# Side-chain replacements in a nanobody designed against bleomycin resistance protein

The target is a bacterial bleomycin resistance protein.

Target sequence: MPAVPSSNPAQFVQGAPVLHVADVEATAAFYRDVLGFTWDFGDETYAVVWRDNSAIHFVRDSGKPSGVHLFQWIKDVDAYHREIVSRGAVVTMEPTDQPYGIRELGIRDVNGVAIVFGQDIDHGSI

Starting nanobody, numbered sequentially along the chain: QVQLQESGGGLVQAGGSLRLSCAASGSLSSNYAMGWYRQAPGKQREFVAISYGRFNVYAGSVKGRFTISRDNAKNTVYLQMNSLEPEDTAVYYCNVLIGVDDYWGQGTQVTVSA

Structure prediction before any mutation:
């Protein structure tokens, strides 16, 4: 179990989506090797990956996940962009300052799931 | 702009094999993935396989029978389809994922007769 985040001192410890994917082990390996997650545990039917306070679960199903895209707050989208592009990530949006005060980076995972990584620039800009 | 050229479809008897090819050309300077989808009459287009870097992912219905492979020097993806069943009959579409865009081929018909 991860440590309780400082922004969640009461009841909620961690949220994690569960994605239904055709190949659990290939998906977990992608998250480990391209997106820099740690593969915590699992087998061909179920797996868990995490990085810092973020976790994602995968369960085997017949097709690809649909109707979902993920958003993840991170501290430095430019550094993360360099990390994952060098490892082969397909980028849908290079780091861009949005008018609502977030610098965003978009990618598609190996199952085609869109993930947006956001850096708060209004409250933490230097 | 990306252009896709598909080939290799046709008529085959159950238990037979076919190999599809799809060559991509155009603006391919960033990381991209290539894959295959199919659409049977009256059905929605469904995922078949994707080649994404070193990762190959298959729909459960084709795993073990179909093999995706990729020649990066030629920007070409292949789908080797073995042990074909009548349920595999569909138009097969090549897909390229690059940047914000999905690019699609015109499709190639695969017909598997009993």
């Amino acid at each position: 179990m991860p440590a309780v985040p400082s922004s969640n001192p009461a009841q909620f410890v961690q949220g994690a989506p569960v994605l239904h994917v055709a190949d659990v082990e290939a998906t977990a390996a992608f998250y480990r090797d391209v997106l820099g997650f740690t593969w915590d545990f699992g087998d061909e039917t179920y797996a868990v990956v995490w990085r810092d306070n973020s976790a994602i679960h995968f369960v085997r199903d017949s097709g690809k996940p649909s109707g979902v895209h993920l958003f993840q707050w991170i501290k430095d989208v430019d550094a993360y962009h360099r990390e994952i592009v060098s490892r082969g990530a397909v980028v849908t949006m290079e780091p861009t300052d949005q008018p609502y005060g977030i610098r965003e980076l978009g990618i598609r995972d190996v199952n085609g799931v869109a993930i947006v990584f956001g850096q708060d620039i209004d409250h933490g800009s230097i | 702009q990306v252009q896709l050229q598909e080939s290799g479809g046709g008529l085959v008897q159950a238990g037979g094999s076919l190999r599809l090819s799809c060559a991509a050309s155009g603006s391919l300077s960033s990381n991209y993935a290539m894959g295959w989808y199919r659409q049977a009459p009256g059905k929605q287009r469904e995922f078949v396989a994707i080649s994404y870097g070193r990762f190959n992912v298959y729909a459960g219905s084709v795993k073990g029978r179909f093999t995706i492979s990729r020649d990066n020097a030629k920007n070409t993806v292949y789908l080797q389809m073995n042990s074909l069943e009548p349920e595999d009959t569909a138009v097969y579409y090549c897909n390229v994922l690059i940047g914000v865009d999905d690019y699609w081929g015109q499709g190639t018909q695969v017909t598997v007769s009993a």

All structures and binding outcomes described here are computed predictions, and none comes from an assay.

## The CDR3 and CDR2 loops

The first mutant, G99F/D102E, probably binds the target less tightly than the starting nanobody, which serves as the reference until a mutant improves on it. In CDR3, binder D102 forms a salt bridge with target R108, whereas the longer E102 keeps the charge but finds no lasting partner. F99, like the glycine before it, only grazes target V90, V91 and T92, and it also brushes R108. The lost salt bridge is a plausible cause, although the two replacements are not tested separately.

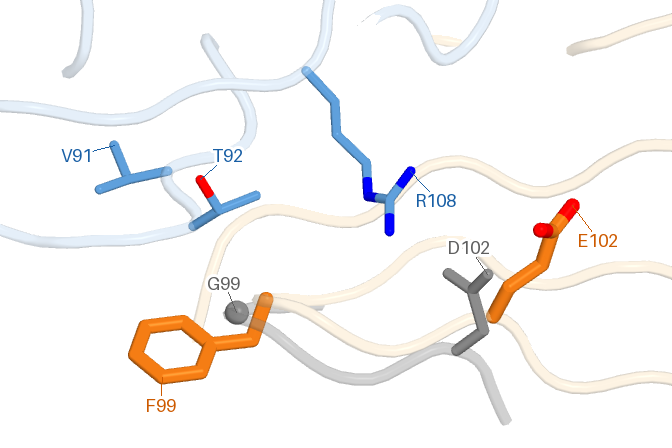
G99F/D102E near target V91, T92 and R108, with old side chains in gray, new ones in orange and target residues in blue. Dashes in these pictures mark polar contacts in a single prediction; a bond that most other predictions lack is treated as absent in the text.

Introduced into the binder, V57K/V100F gives a predicted affinity that is severely compromised. In the reference, V57 of CDR2 lies at the edge of contact with target D23, A26, V110 and N111, and V100 of CDR3 rests against target T92. The mutant cannot be placed reliably on the target, so it is unclear whether the new charge, the added bulk or both are responsible.

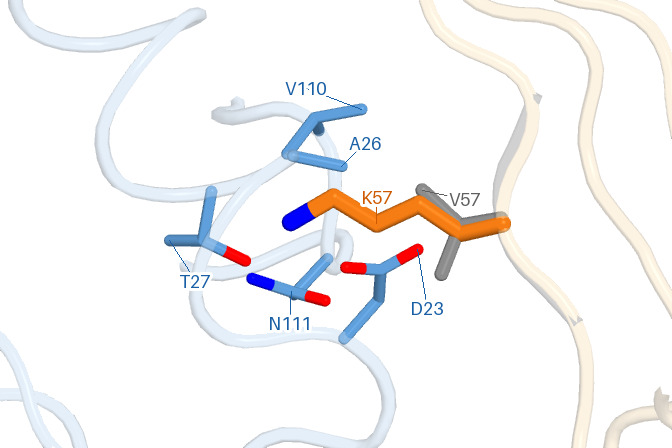
V57K, with the mutant laid onto the reference pose, near target D23, A26, T27, V110 and N111.

The binder with F55G is expected to bind the target far less avidly than the reference. Binder F55, in CDR2, covers a nonpolar patch formed by target A29, F30 and V34. Glycine leaves no side chain to bury there and makes the loop more flexible. Either effect could explain why no dependable binding orientation emerges.

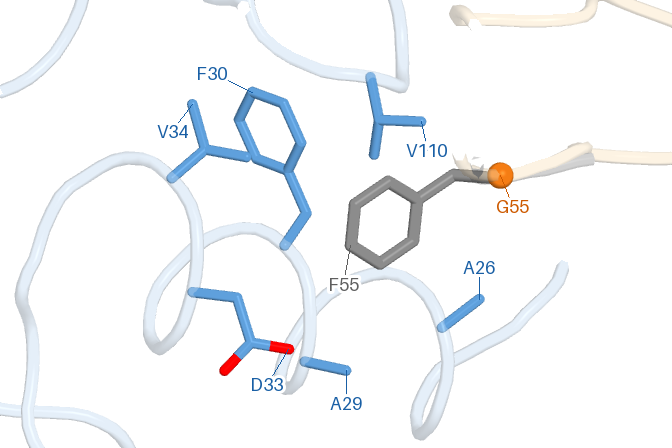
F55G, with the mutant laid onto the reference pose, near target A29, F30, D33 and V34.

## Binder position 52 and the CDR1 loop

The predicted effect of Y52L on binding is negative. Binder Y52, in CDR2, sits among target F30, V90, R108, D109 and V110 and hydrogen bonds to the backbone of V90 and R108. Leucine retains the nonpolar contacts with target F30, V90 and V110, and binder V57 now also meets V110. The missing hydrogen bonds and shorter reach probably account for the decline.

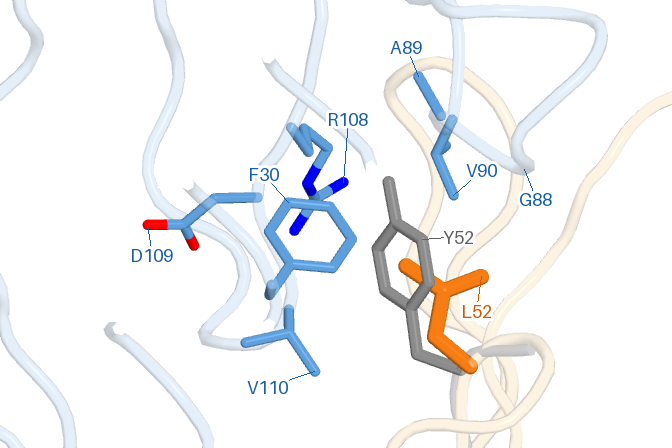
Y52L among target F30, V90, R108, D109 and V110.

With Y52T/Y58E, the modelled complex seems much more loosely bound. Threonine is small and polar, and is unlikely to span the site that binder Y52 fills. Y58E adds a negative charge at a CDR2 position that previously only skims target A22. No reliable arrangement of the complex is found, and the loss cannot be divided between the replacements.

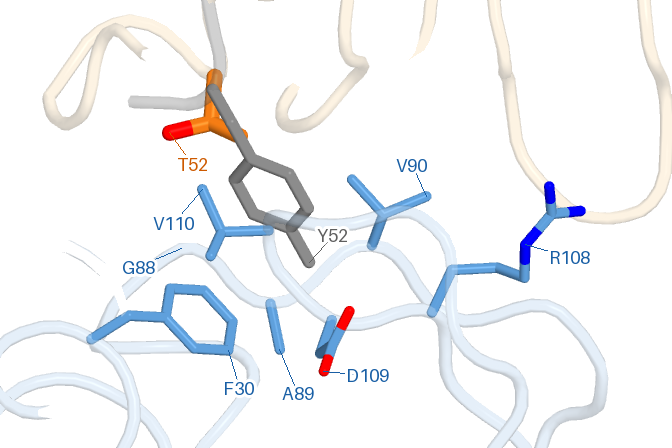
Y52T, with the mutant laid onto the reference pose, near target F30, V90, R108 and V110.

Y52M probably leaves the binder holding the target less tightly. The flexible, nonpolar methionine reaches target F30, V90, D109 and V110, but it lacks the tyrosine's contact with R108 and its hydrogen bonds to the target backbone. As with leucine, nonpolar contact appears to replace only part of what tyrosine provides.

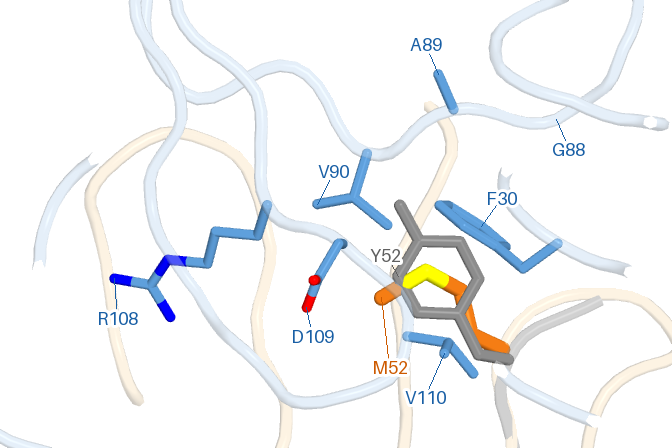
Y52M among target F30, V90, R108, D109 and V110.

Introduced into CDR1, N31R gives a computed affinity that is greatly reduced. Binder N31 hydrogen bonds to the backbone of target V85 and A89 and lies close against G88, A89 and V90. Arginine keeps the bond to A89 and leans on V85 but gives up the rest, and binder L97 loses its contact with target R108. A short amide seems to fit this stretch of backbone better than a long, charged side chain.

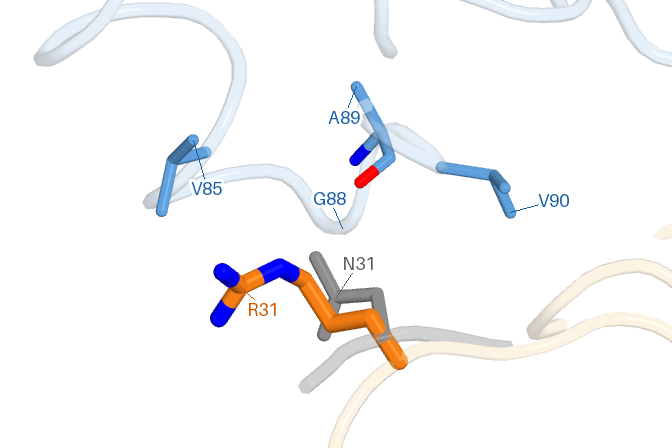
N31R beside target V85, G88, A89 and V90.

The binder with Y52R is predicted to bind far less avidly than the reference. The replacement brings a positive charge to a site lined by nonpolar target F30, V90 and V110, next to the like-charged target R108. Charge burial or repulsion may be the cause, but the mutant has no trustworthy modelled position from which to judge.

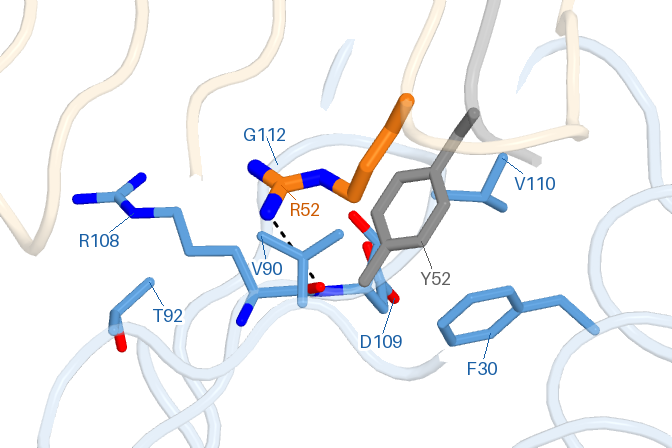
Y52R with target F30, V90, T92, R108, D109 and V110.

The modelled effect of Y52H on binding is strongly negative. Histidine touches target F30, V90 and V110 without making the tyrosine's backbone hydrogen bonds, and binder V57 gains contact with target V110. These contacts match those of the leucine mutant, so they do not explain the larger loss. One possibility is that the polar imidazole ring is more costly to bury.

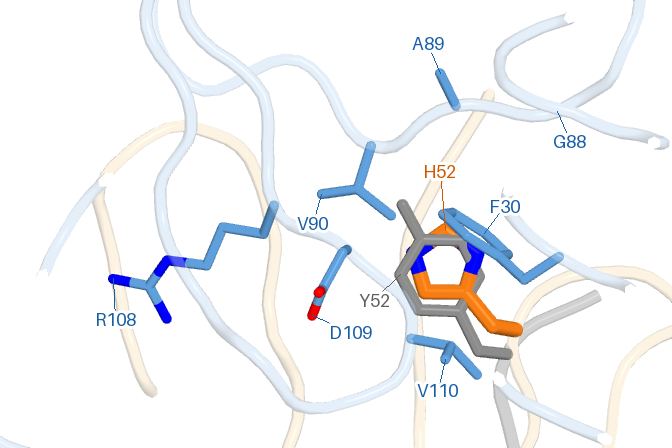
Y52H among target F30, V90, R108, D109 and V110.

With Y32L/Y52V, the predicted complex seems more loosely bound. Binder V52 meets target V90, R108 and V110 but loses F30 and the backbone hydrogen bonds. In CDR1, L32 loses the faint contact of Y32 with target V90, and the neighbouring binder N31 no longer bonds to target V85 and A89 or rests on G88. Although a second replacement complicates this comparison, the mutants with a nonpolar residue at position 52 all lose less than those with a polar or charged one.

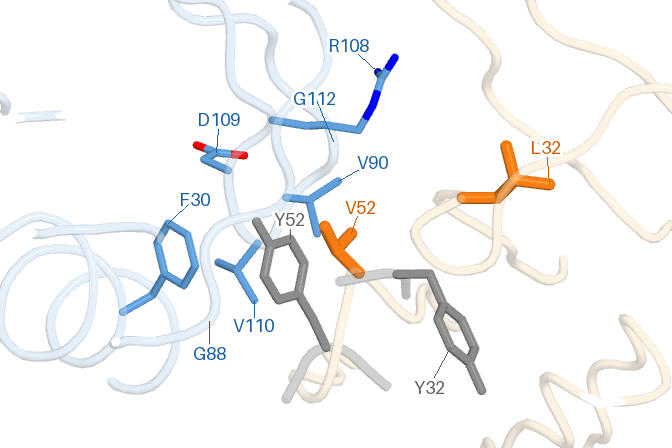
Y32L/Y52V near target F30, G88, V90, R108 and V110.

## Loop positions around the central contacts

G99L/D102Q probably leaves the binder attached much less tightly. Neutral glutamine cannot reproduce the salt bridge from binder D102 to target R108 and makes no persistent contact, while L99 only brushes target V91 and T92. Binder R54 moves away from the like-charged target R32, evidently without compensating. The result again suggests a role for the aspartate, although bulk at position 99 may also be harmful.

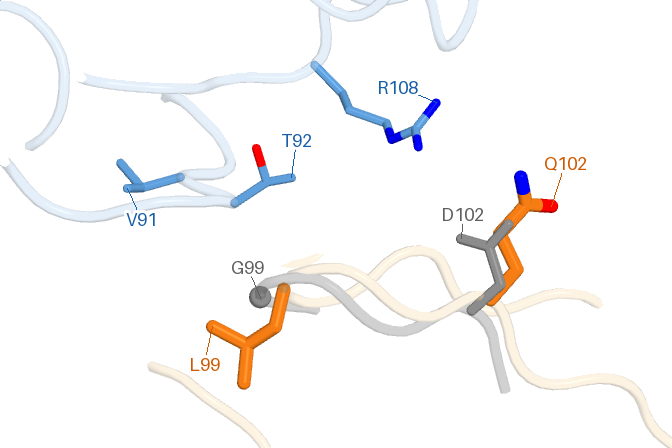
G99L/D102Q near target V91, T92 and R108.

Introduced into the binder, Y32R gives a predicted affinity that is badly compromised. Tyrosine and arginine alike make only marginal contact with target V90, but the mutant sits differently on the target. Binder N31 loses its hydrogen bond to target V85 and its close fit against G88 and A89, while binder Y37 and Y52 gain contacts with target K64 and A89, respectively. Y32 may therefore act indirectly, by holding CDR1 in shape.

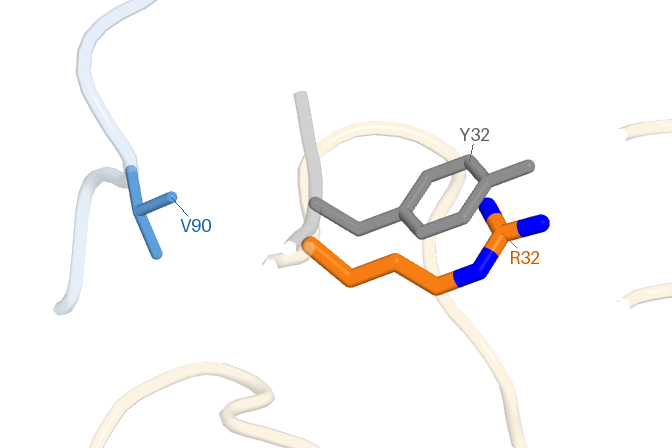
Y32R beside target V90.

The binder with F55I is expected to bind more avidly than the reference, and it becomes the new reference. Isoleucine stays against target A29 and F30 but releases V34. Binder Y52 gains contact with target A89, and binder V57 with target V110. Binder R54 loses its salt bridge with target D33, along with its proximity to the like-charged target R32. Taken with F55G, this suggests that position 55 needs a nonpolar side chain, and that one smaller than phenylalanine lets neighbouring residues settle closer.

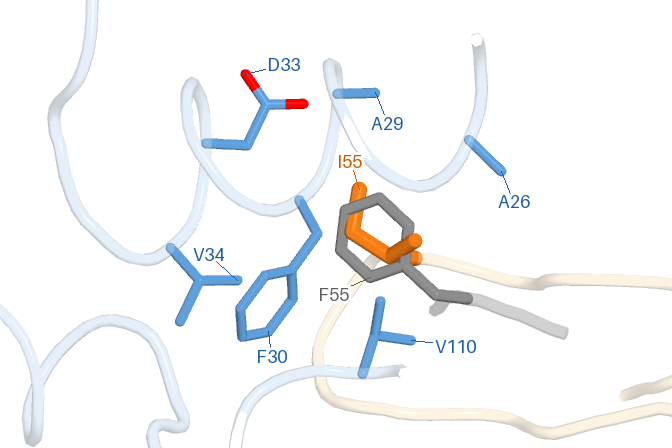
F55I near target A26, A29, F30, D33, V34 and V110.

On the F55I background, the computed effect of Y32G on binding is strongly negative. The slight contact with target V90 persists, but the binder shifts, and its N31 loses the hydrogen bonds to target V85 and A89 and the contact with G88. New contacts from binder Y37 and N95 to target K64, and from binder Q44 to target S62, do not make up the difference. Every mutant lacking Y32 disturbs N31, which supports a structural role for the tyrosine.

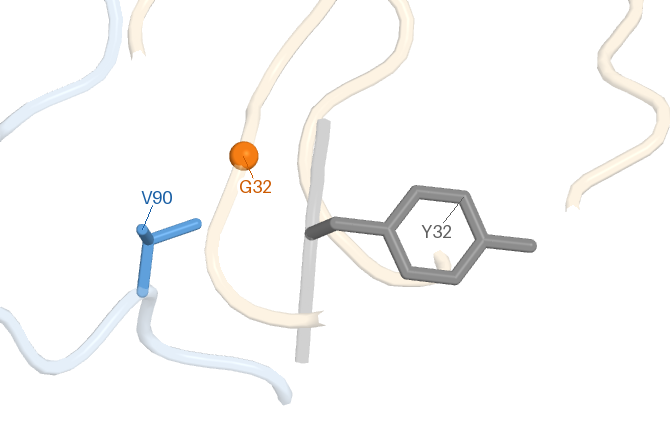
Y32G beside target V90.

With N31R, now made alongside F55I, the modelled complex seems far more loosely bound. The arginine lies against target V85 and V91 and forms a salt bridge with E94, but the asparagine's hydrogen bonds to the target backbone are gone. Binder I55 also leaves target A29, while binder Y37 reaches target K64. Even a new charge pair appears to be a poor exchange for the backbone contacts of N31.

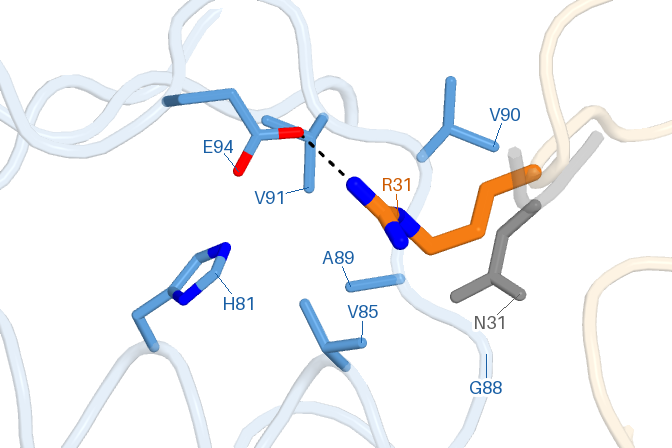
N31R near target V85, G88, A89, V91 and E94.

## The surface around target R108

I50T/L97S probably leaves the binder holding the target more tightly, and both replacements are carried forward with F55I as the reference. In CDR2, I50 only skims target V110, and T50 has no stable contact. In CDR3, L97 presses against target R108, whereas S97 merely grazes R108 and V90. Binder Y52 also stops resting against target R108. These lost contacts do not explain the gain. Smaller, polar side chains might relieve crowding, but neither replacement can be credited alone.

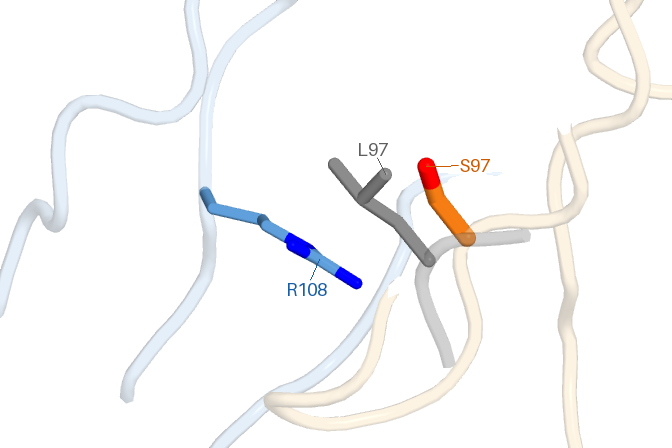
L97S beside target R108.

Introduced into this reference, D101I gives a predicted affinity that is sharply reduced. The backbone of binder D101, in CDR3, hydrogen bonds to target R108, while I101 makes no lasting contact. The binder moves, bringing its Y37, Q44 and F47 against target K64, S62 and A22, respectively, and its N31 loses the bonds to target V85 and A89 and the contact with G88. Because the original bond uses the main chain, the aspartate may matter through loop shape or through its charge near the arginine.

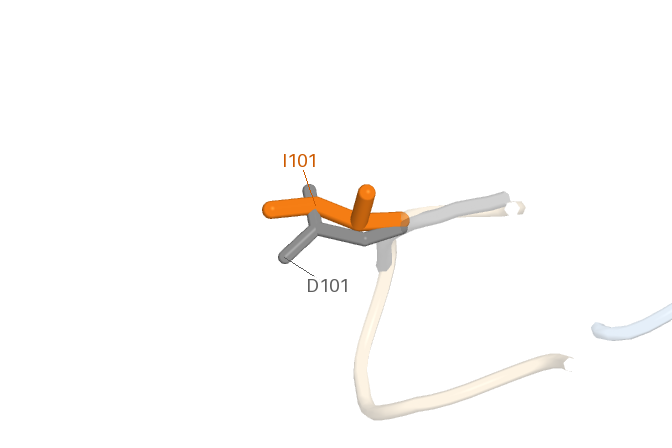
D101I, with the reference binder laid onto the mutant's pose and no target residue close enough to be drawn.

The binder with V100M is predicted to bind much less avidly than the reference. Binder V100 rests on target T92, and methionine leaves that residue for target R108. A compact, branched side chain may suit T92 and steady CDR3 better than a long, flexible one, although the exchange of contacts does not by itself explain so large a loss.

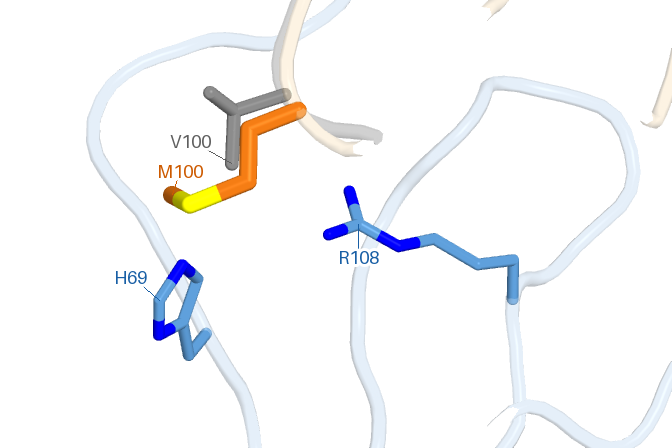
V100M, with the reference binder laid onto the mutant's pose, near target H69 and R108.

The expected effect of N31S/D101N on binding is strongly negative. The shorter S31 loses the asparagine's contacts with target V85, G88 and A89, and N101 loses the backbone bond to target R108. The binder shifts so that its Y32 meets target R108 and G112 and its Y37 meets target K64. Binder V57 and V100 part from target A26 and T92, and the salt bridge from binder D102 to target R108 breaks. Both replacements are chemically modest, and either could trigger the rearrangement.

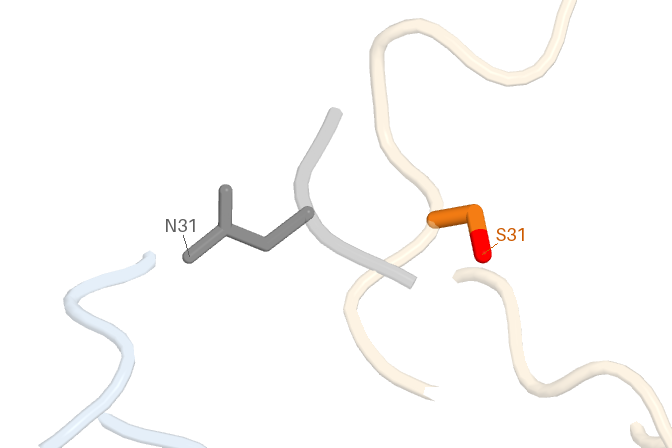
N31S, with the reference binder laid onto the mutant's pose and no target residue close enough to be drawn.

## The interface as a whole

The best design carries I50T/F55I/L97S. It is predicted to bind far better than the starting nanobody, and its interface is modelled with confidence.

Final sequence: QVQLQESGGGLVQAGGSLRLSCAASGSLSSNYAMGWYRQAPGKQREFVATSYGRINVYAGSVKGRFTISRDNAKNTVYLQMNSLEPEDTAVYYCNVSIGVDDYWGQGTQVTVSA

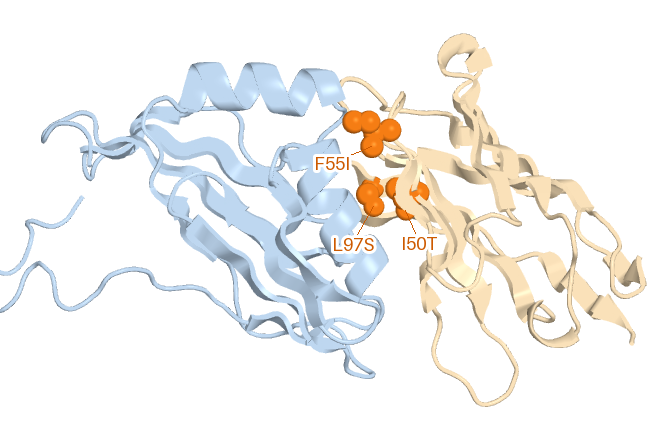
The whole final complex, with the target in pale blue, the binder in pale orange and the side chains that differ from the start as orange spheres.

The predictions favor a binder whose CDR2 covers the largely nonpolar surface around target F30. In the final model, binder Y52 lies against target F30, V34, G88 and V90, binder I55 against target D33, V34 and R87, and binder V57 against target A26 and F30, with framework F47 meeting target A26 and V110. Isoleucine is the preferred residue of those tried at position 55, and tyrosine at position 52. The early hydrogen bonds of Y52 are absent from the final model, so its size and aromatic surface may matter as much as its hydroxyl group.

Around this patch, the predictions favor polar contacts, many involving backbone. Binder N31 bonds to the main chain of target V85 and A89, apparently supported by binder Y32. Binder R54 bonds to the backbone of target S86, and the backbone of binder G60 to target D23. CDR3 holds target R108 through the backbone of G99 and D101 and the carboxylate of D102, while the compact V100 rests on target T92. Threonine at binder position 50 and serine at 97 are favored as a pair.

The changes to avoid in the binder, on these predictions, are a polar or charged substitute for Y52, removal of the side chain at position 55, arginine at 31, arginine or glycine at 32, and a longer side chain at 100. Every mutant that gives up D101 or D102 also fares worse, and extra contacts near target S62 and K64 do not offset a loosened hold of binder N31 on the target backbone.